User: The target is a tail assembly chaperone, or possibly one domain of it, and the binder is a nanobody, numbered sequentially along its chain.

Target: MRLGDIYGIPKEQEFPFGKLKFSPINIDYWIRLERDYGKSIEDFANTSPDNPLRTLDVLLSMLHCATYPYVKEEHTFESWMDVLAQYATAYPVLVEWFLLYVNESLAPPDGKKGKVSRPKS

Starting nanobody: QVQLVESGGGLVQPGGSLRLSCAASGIYILFSRVGWYRQAPGKQRELVARSNALGSTEYADSVKGRFTISRDNDKSTVYLQMNSLKPEDTAVYYCNIHRGPDEDNEALDSWGQGTQVTVSS

Computed backbone of the complex, before any changes:
Amino acid sequence: MRLGDIYGIPKEQEFPFGKLKFSPINIDYWIRLERDYGKSIEDFANTSPDNPLRTLDVLLSMLHCATYPYVKEEHTFESWMDVLAQYATAYPVLVEWFLLYVNESLAPPDGKKGKVSRPKS
Amino acid sequence: QVQLVESGGGLVQPGGSLRLSCAASGIYILFSRVGWYRQAPGKQRELVARSNALGSTEYADSVKGRFTISRDNDKSTVYLQMNSLKPEDTAVYYCNIHRGPDEDNEALDSWGQGTQVTVSS
């Protein structure tokens, strides 16, 4: 068990627009998401490219839930939602990174892997 | 725990088509990075096609317009549709799924054992 799993150490990530800090995607996160945003792990599991407006609504809520604790001294709830909607539209790397961050929390690492590294080209 | 099984390879004439499948178990593929790589005898494994967690795709120049990567999340399966096959496409084709935001974290990579594609008269 890693220290971050127990104590919920935040994750910092650099993007083209600057650095963001993300809460751990743990039980507390899912409770906050449901309590404050009306979204659940089931809503995330049911996101689909075929329903882009619902998918965006769920993803922005999740992204806001993970980042807002670290910017609430500088932003209202609504102003930060506006910023994230702009970033998500202009910088797809933000949403792609965040989806992988959430996905990592839901699946354990593969304990055994082949010796072949993925080519970087 | 995580298992990827490629299928659909075989012997085909130039100009022919094949559809490769990669069935995943023990892994959630909806928001994973997925890809197909190939390795010809005496050569390094190379990227053929990949799709990021948002569904954006990238192809090797040698296969653009001929190959299409896709996925079916309900079946936990990744596909490679290969059309207008050429002798130089002859290789073992490998499925790769990467389930976290850190590309260099090899514990988050899963590989299949490969399926042979042979394009010959």

How does it sit?

Model: Its CDR loops lie against the target's helical stretch from Pro92 to Glu104, with CDR1 also reaching target Phe44. CDR3 and several framework residues hold the target's tail around Arg118. All structures and binding effects here are predictions and may be mistaken.

User: What happens with Leu54Ile and Asn105Asp together? Binder Leu54, in CDR2, rests on target Pro92, Val95 and Glu96, while Asn105, in CDR3, grazes target Glu104.

Model: Predicted binding is stronger, and this variant becomes the current lead. Ile54 covers the same patch, and Asp105 sits near the like charge of target Glu104. These contacts offer no clear explanation, and neither substitution can take the credit alone.

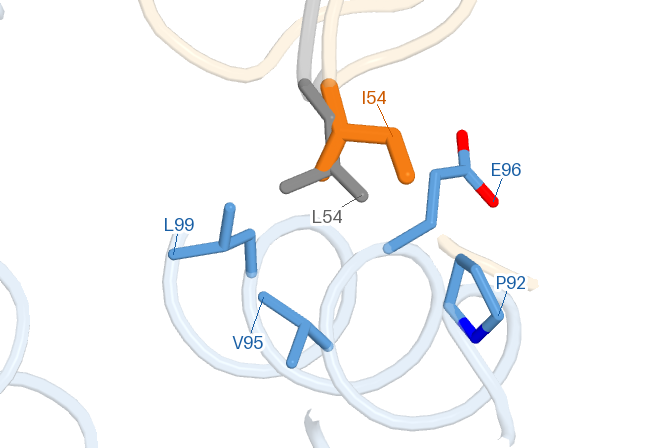
Leu54Ile beside target Pro92, Val95, Glu96 and Leu99, with the old side chain gray, the new one orange and target residues blue. The close-ups each come from a single predicted structure, whose polar contacts are dashed; the description keeps to bonds found in a majority of the models.

User: Binder Ser32, in CDR1, hydrogen-bonds to target Asn103. What about Ser32Thr?

Model: Predicted binding is about the same, so the lead stays. Thr32 only brushes target Leu100 and Asn103, and both its hydrogen bond and binder Arg99's backbone bond to Asn103 are gone. Why that costs so little is unclear.

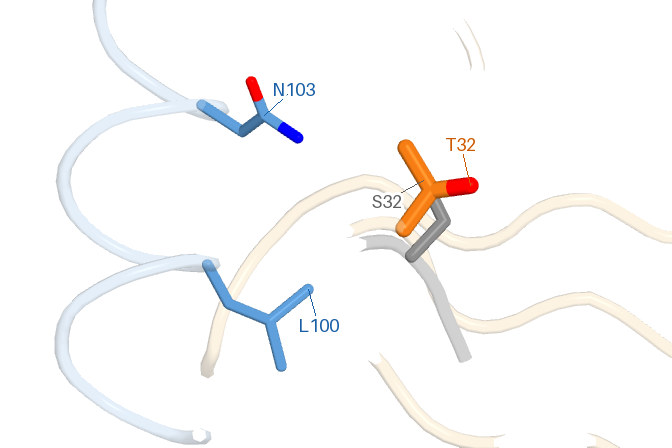
Ser32Thr with target Leu100 and Asn103.

User: And Tyr28Ile? In the lead, this CDR1 tyrosine lightly touches target Ala45 and Asn103.

Model: The variant is predicted to bind more weakly. Ile28 keeps only a faint touch on target Asn103, though so small a change hardly explains the drop.

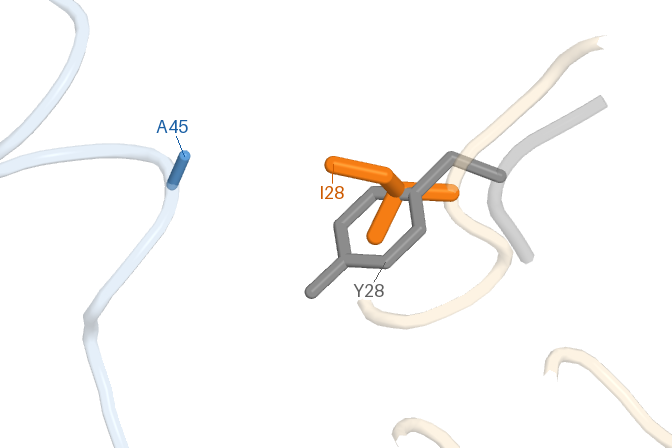
Tyr28Ile near target Ala45.

User: Suppose Tyr28Met is paired with Asn52Val. Besides the tyrosine's light contacts, that replaces a CDR2 asparagine lying against target Glu96.

Model: Predicted binding is much weaker, and no reliable pose emerges. Losing a polar side chain beside the target's glutamate may hurt, but the two effects cannot be separated.

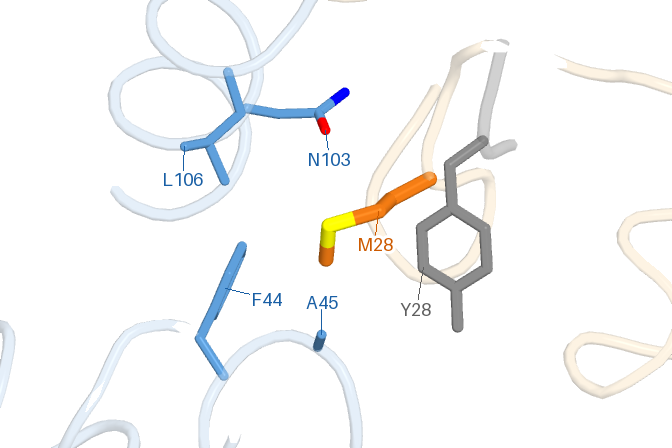
Tyr28Met with target Phe44, Ala45, Asn103 and Leu106.

User: What of Leu30Val with Ile54Leu? Binder Leu30, in CDR1, skims target Thr47 and Asn103, and Ile54 covers target Pro92, Val95 and Glu96.

Model: There is little change in predicted binding, and the lead keeps Leu30 and Ile54. Val30 makes no consistent contact, while Leu54 retains target Pro92 and Glu96. Either leucine or isoleucine seems acceptable on this patch.

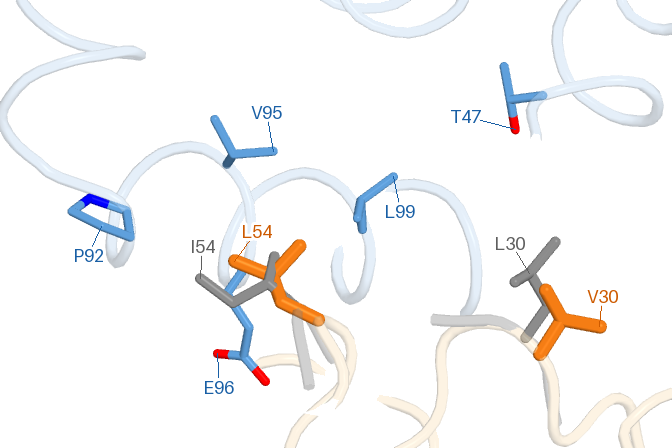
Ile54Leu and Leu30Val with target Thr47, Pro92, Val95, Glu96 and Leu99.

User: How does Ile54Asp fare on that same patch?

Model: Far weaker binding is predicted, with no dependable placement of the nanobody. Aspartate would put a negative charge against the target's nonpolar Pro92 and Val95 and its acidic Glu96, which probably explains why the hydrophobic residues do better.

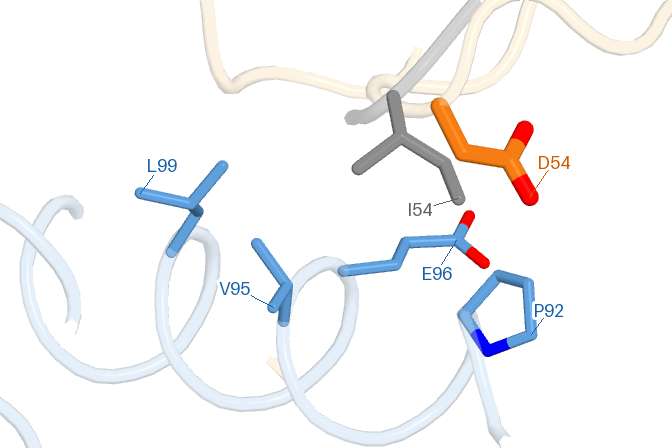
Ile54Asp with target Pro92, Val95, Glu96 and Leu99.

User: Binder Phe31, in CDR1, nestles against target Phe44 and Leu99. What does Phe31Leu do?

Model: It weakens predicted binding. Leu31 reaches both residues and adds packing and a backbone hydrogen bond to target Asn103, while binder Trp111 loses its packing against target Val116. The larger aromatic ring likely fills this hydrophobic spot better.

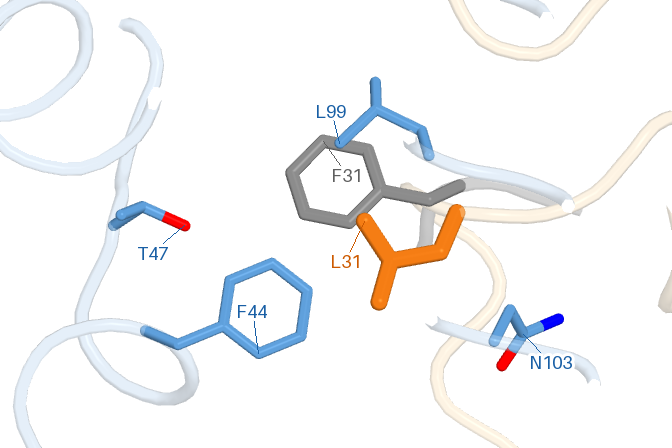
Phe31Leu with target Phe44, Thr47, Leu99 and Asn103.

User: In CDR3, Pro101 lies against target Trp97, Leu100, Tyr101 and Glu104. What about Pro101Ala?

Model: Binding comes out much weaker in the prediction. Ala101 still meets the three hydrophobic residues, and its backbone hydrogen-bonds to target Glu104. However, binder Arg99 loses its backbone bond to Glu104, and binder Trp111 its packing on target Val116. Proline's ring may both fit the surface and hold the loop in shape.

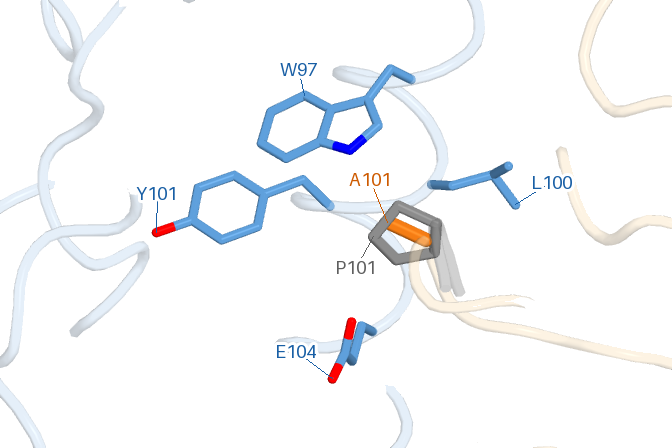
Pro101Ala with target Trp97, Leu100, Tyr101 and Glu104.

User: Binder Glu103, also in CDR3, makes a salt bridge and a backbone hydrogen bond with target Arg118. And with Glu103Asp?

Model: That variant has stronger predicted binding and takes over as the current lead. Asp103 keeps both interactions, and binder Phe31 gains packing and a backbone hydrogen bond with target Asn103. The shorter side chain may hold the same charge pair with less flexibility to give up.

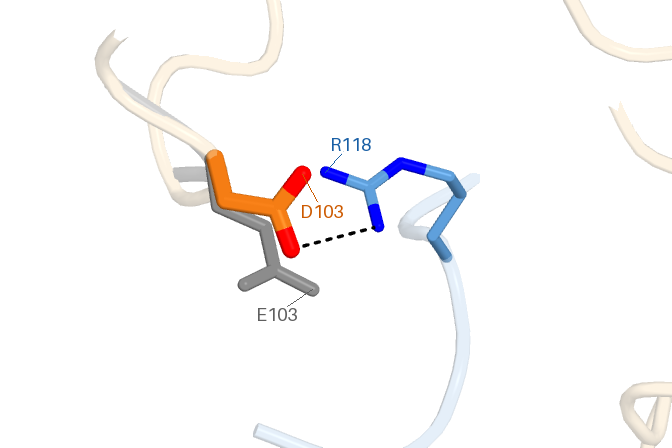
Glu103Asp with target Arg118.

User: What about Asn96Ile? This binder residue, at the base of CDR3, makes only glancing contact with target Arg118.

Model: Predicted binding is far weaker, and the pose becomes uncertain. So light a contact does not account for that. A branched hydrophobic side chain might disturb the loop's base or crowd the target's arginine.

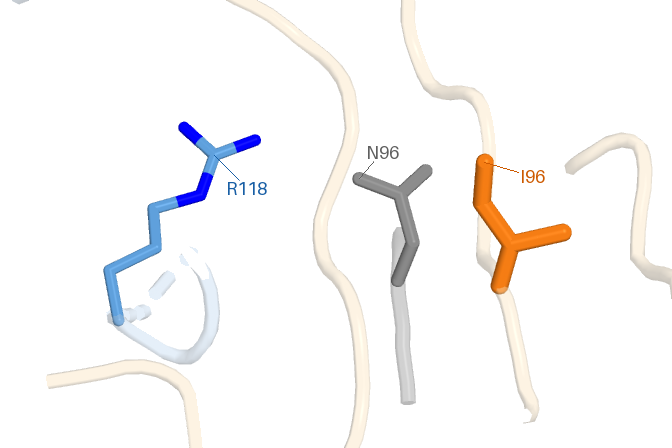
Asn96Ile with target Arg118.

User: Binder Tyr28 still brushes target Ala45 and Asn103. How does Tyr28Lys compare?

Model: Predicted binding is essentially unchanged, and the lead keeps its tyrosine. Lys28 finds no stable partner, while binder Val2 and Leu108 pick up contacts with target Asp110 and Pro109, respectively. The ring appears dispensable, so its loss alone is unlikely to explain the isoleucine result.

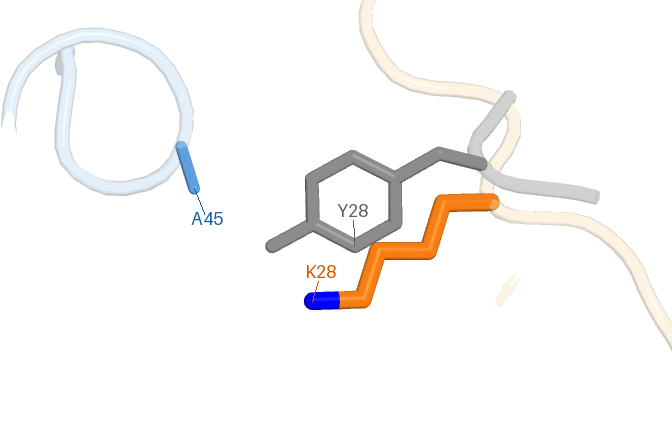
Tyr28Lys near target Ala45.

User: Binder His98, in CDR3, leans on target Arg118 and hydrogen-bonds to it. What follows from His98Glu?

Model: The prediction is for much weaker binding, without a trustworthy pose. An acid beside arginine sounds attractive, but binder Asp103 and Asp109 already pair with it. Another negative charge may repel them while sacrificing the histidine ring's packing.

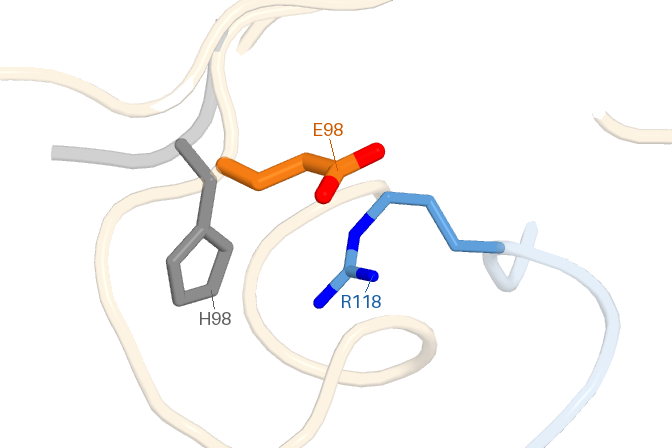
His98Glu, laid onto the earlier design's pose, with target Arg118.

User: Binder Leu30 now just grazes target Thr47. What about Leu30His?

Model: Stronger binding is predicted, making this the current lead. His30 lightly touches target Thr47 and Pro49. A more polar ring may suit this edge of the interface, although such faint contacts leave the reason uncertain.

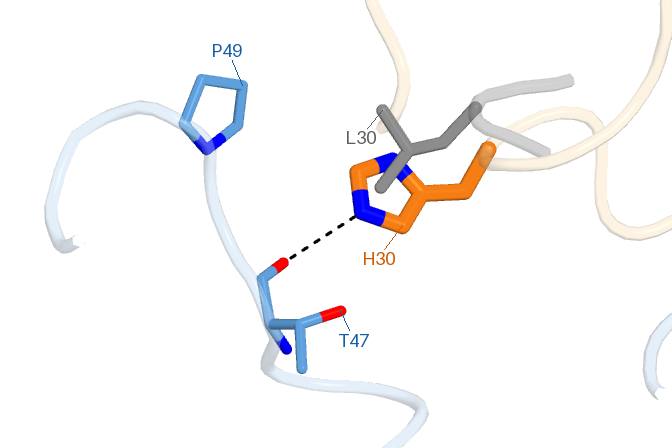
Leu30His with target Thr47 and Pro49.

User: And Asn52Tyr, where the binder's asparagine rests against target Glu96?

Model: Here predicted binding is much weaker. Tyr52 still contacts target Glu96, and binder Ile54 gains a backbone hydrogen bond to it. But binder Arg50, Ala53 and Ile54 lose their packing on target Arg118, Glu96 and Pro92, respectively. The bulky ring probably shifts CDR2 out of its close fit.

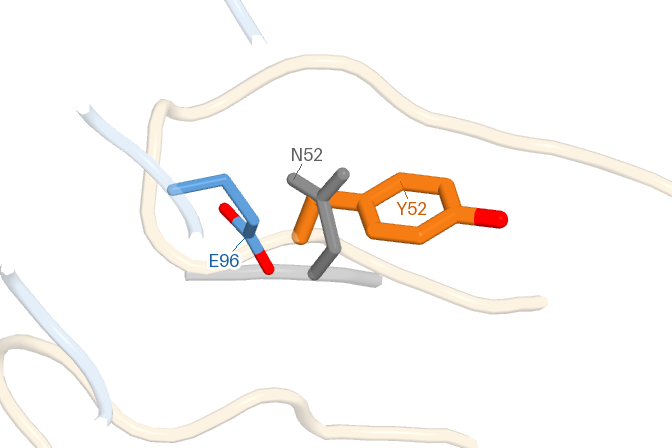
Asn52Tyr with target Glu96.

User: Binder Asp109, in CDR3, lies against target Arg118 and forms a salt bridge with it. What does Asp109Pro give?

Model: Far weaker predicted binding, with no convincing arrangement of the complex. Proline removes the charge and restricts the backbone, and either could be responsible.

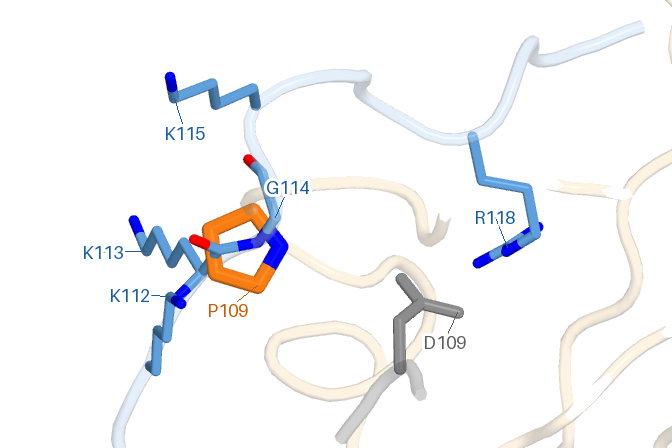
Asp109Pro, laid onto the earlier design's pose, with target Lys112 through Lys115 and Arg118.

User: What about Pro101Val, at the binder proline that meets target Trp97, Leu100, Tyr101 and Glu104?

Model: This variant is predicted to bind much more weakly. Like alanine, valine keeps the hydrophobic neighbors and makes a backbone hydrogen bond to target Glu104. Binder Asn96 and His98 gain contacts with target Arg118, but binder Arg50 loses its own, and Ala53 lets go of target Glu96. Since both replacements suffer, proline's shape and rigidity seem to matter more than hydrophobicity alone.

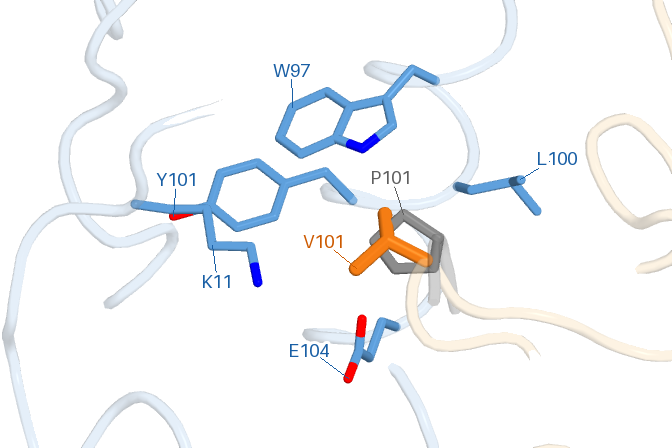
Pro101Val with target Trp97, Leu100, Tyr101 and Glu104.

User: Which design comes out best overall?

Model: The one carrying Leu30His, Leu54Ile, Glu103Asp and Asn105Asp. Its predicted binding is much stronger than the starting nanobody's, and its modelled interface is confident. In it, binder Asp105 forms a salt bridge with target Arg2, which may offset its closeness to target Glu104.

Final nanobody: QVQLVESGGGLVQPGGSLRLSCAASGIYIHFSRVGWYRQAPGKQRELVARSNAIGSTEYADSVKGRFTISRDNDKSTVYLQMNSLKPEDTAVYYCNIHRGPDDDDEALDSWGQGTQVTVSS

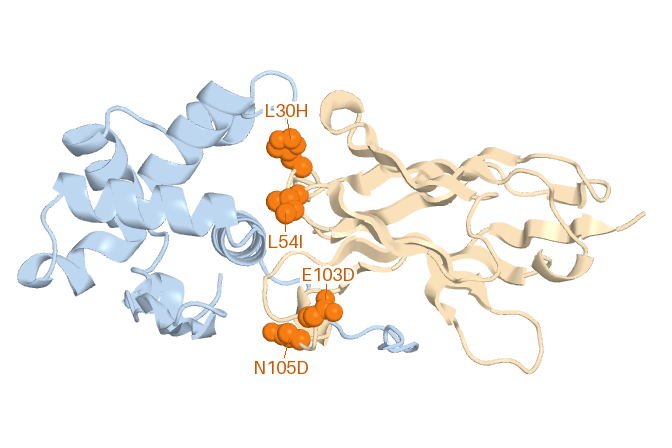
The whole final complex, with the target pale blue, the binder pale orange and the side chains that differ from the start as orange spheres.

User: So what does this target want from a binder?

Model: Along the target's helical face, the predictions favor well-fitted hydrophobic residues: binder Phe31 on target Phe44 and Leu99, isoleucine or leucine at binder position 54 by target Pro92, and binder Pro101 against target Trp97, Leu100 and Tyr101. Target Glu96 is held by binder Asn52, the Ala53 backbone and a salt bridge from Arg33, though the last two are never varied.

At the target's tail, they favor binder Asp103 and Asp109 pairing with Arg118, with Asn96 and His98 retained nearby. Framework residues Tyr37, Arg45 and Trp111, also unvaried, cradle this segment. Binder positions 28 and 30 are peripheral and allow some variation, with histidine preferred at 30.

The predictions disfavor an acid at binder position 54 or 98, a bulky ring at 52, isoleucine at 28 or 96, leucine at 31, proline at 109, and giving up the proline at 101.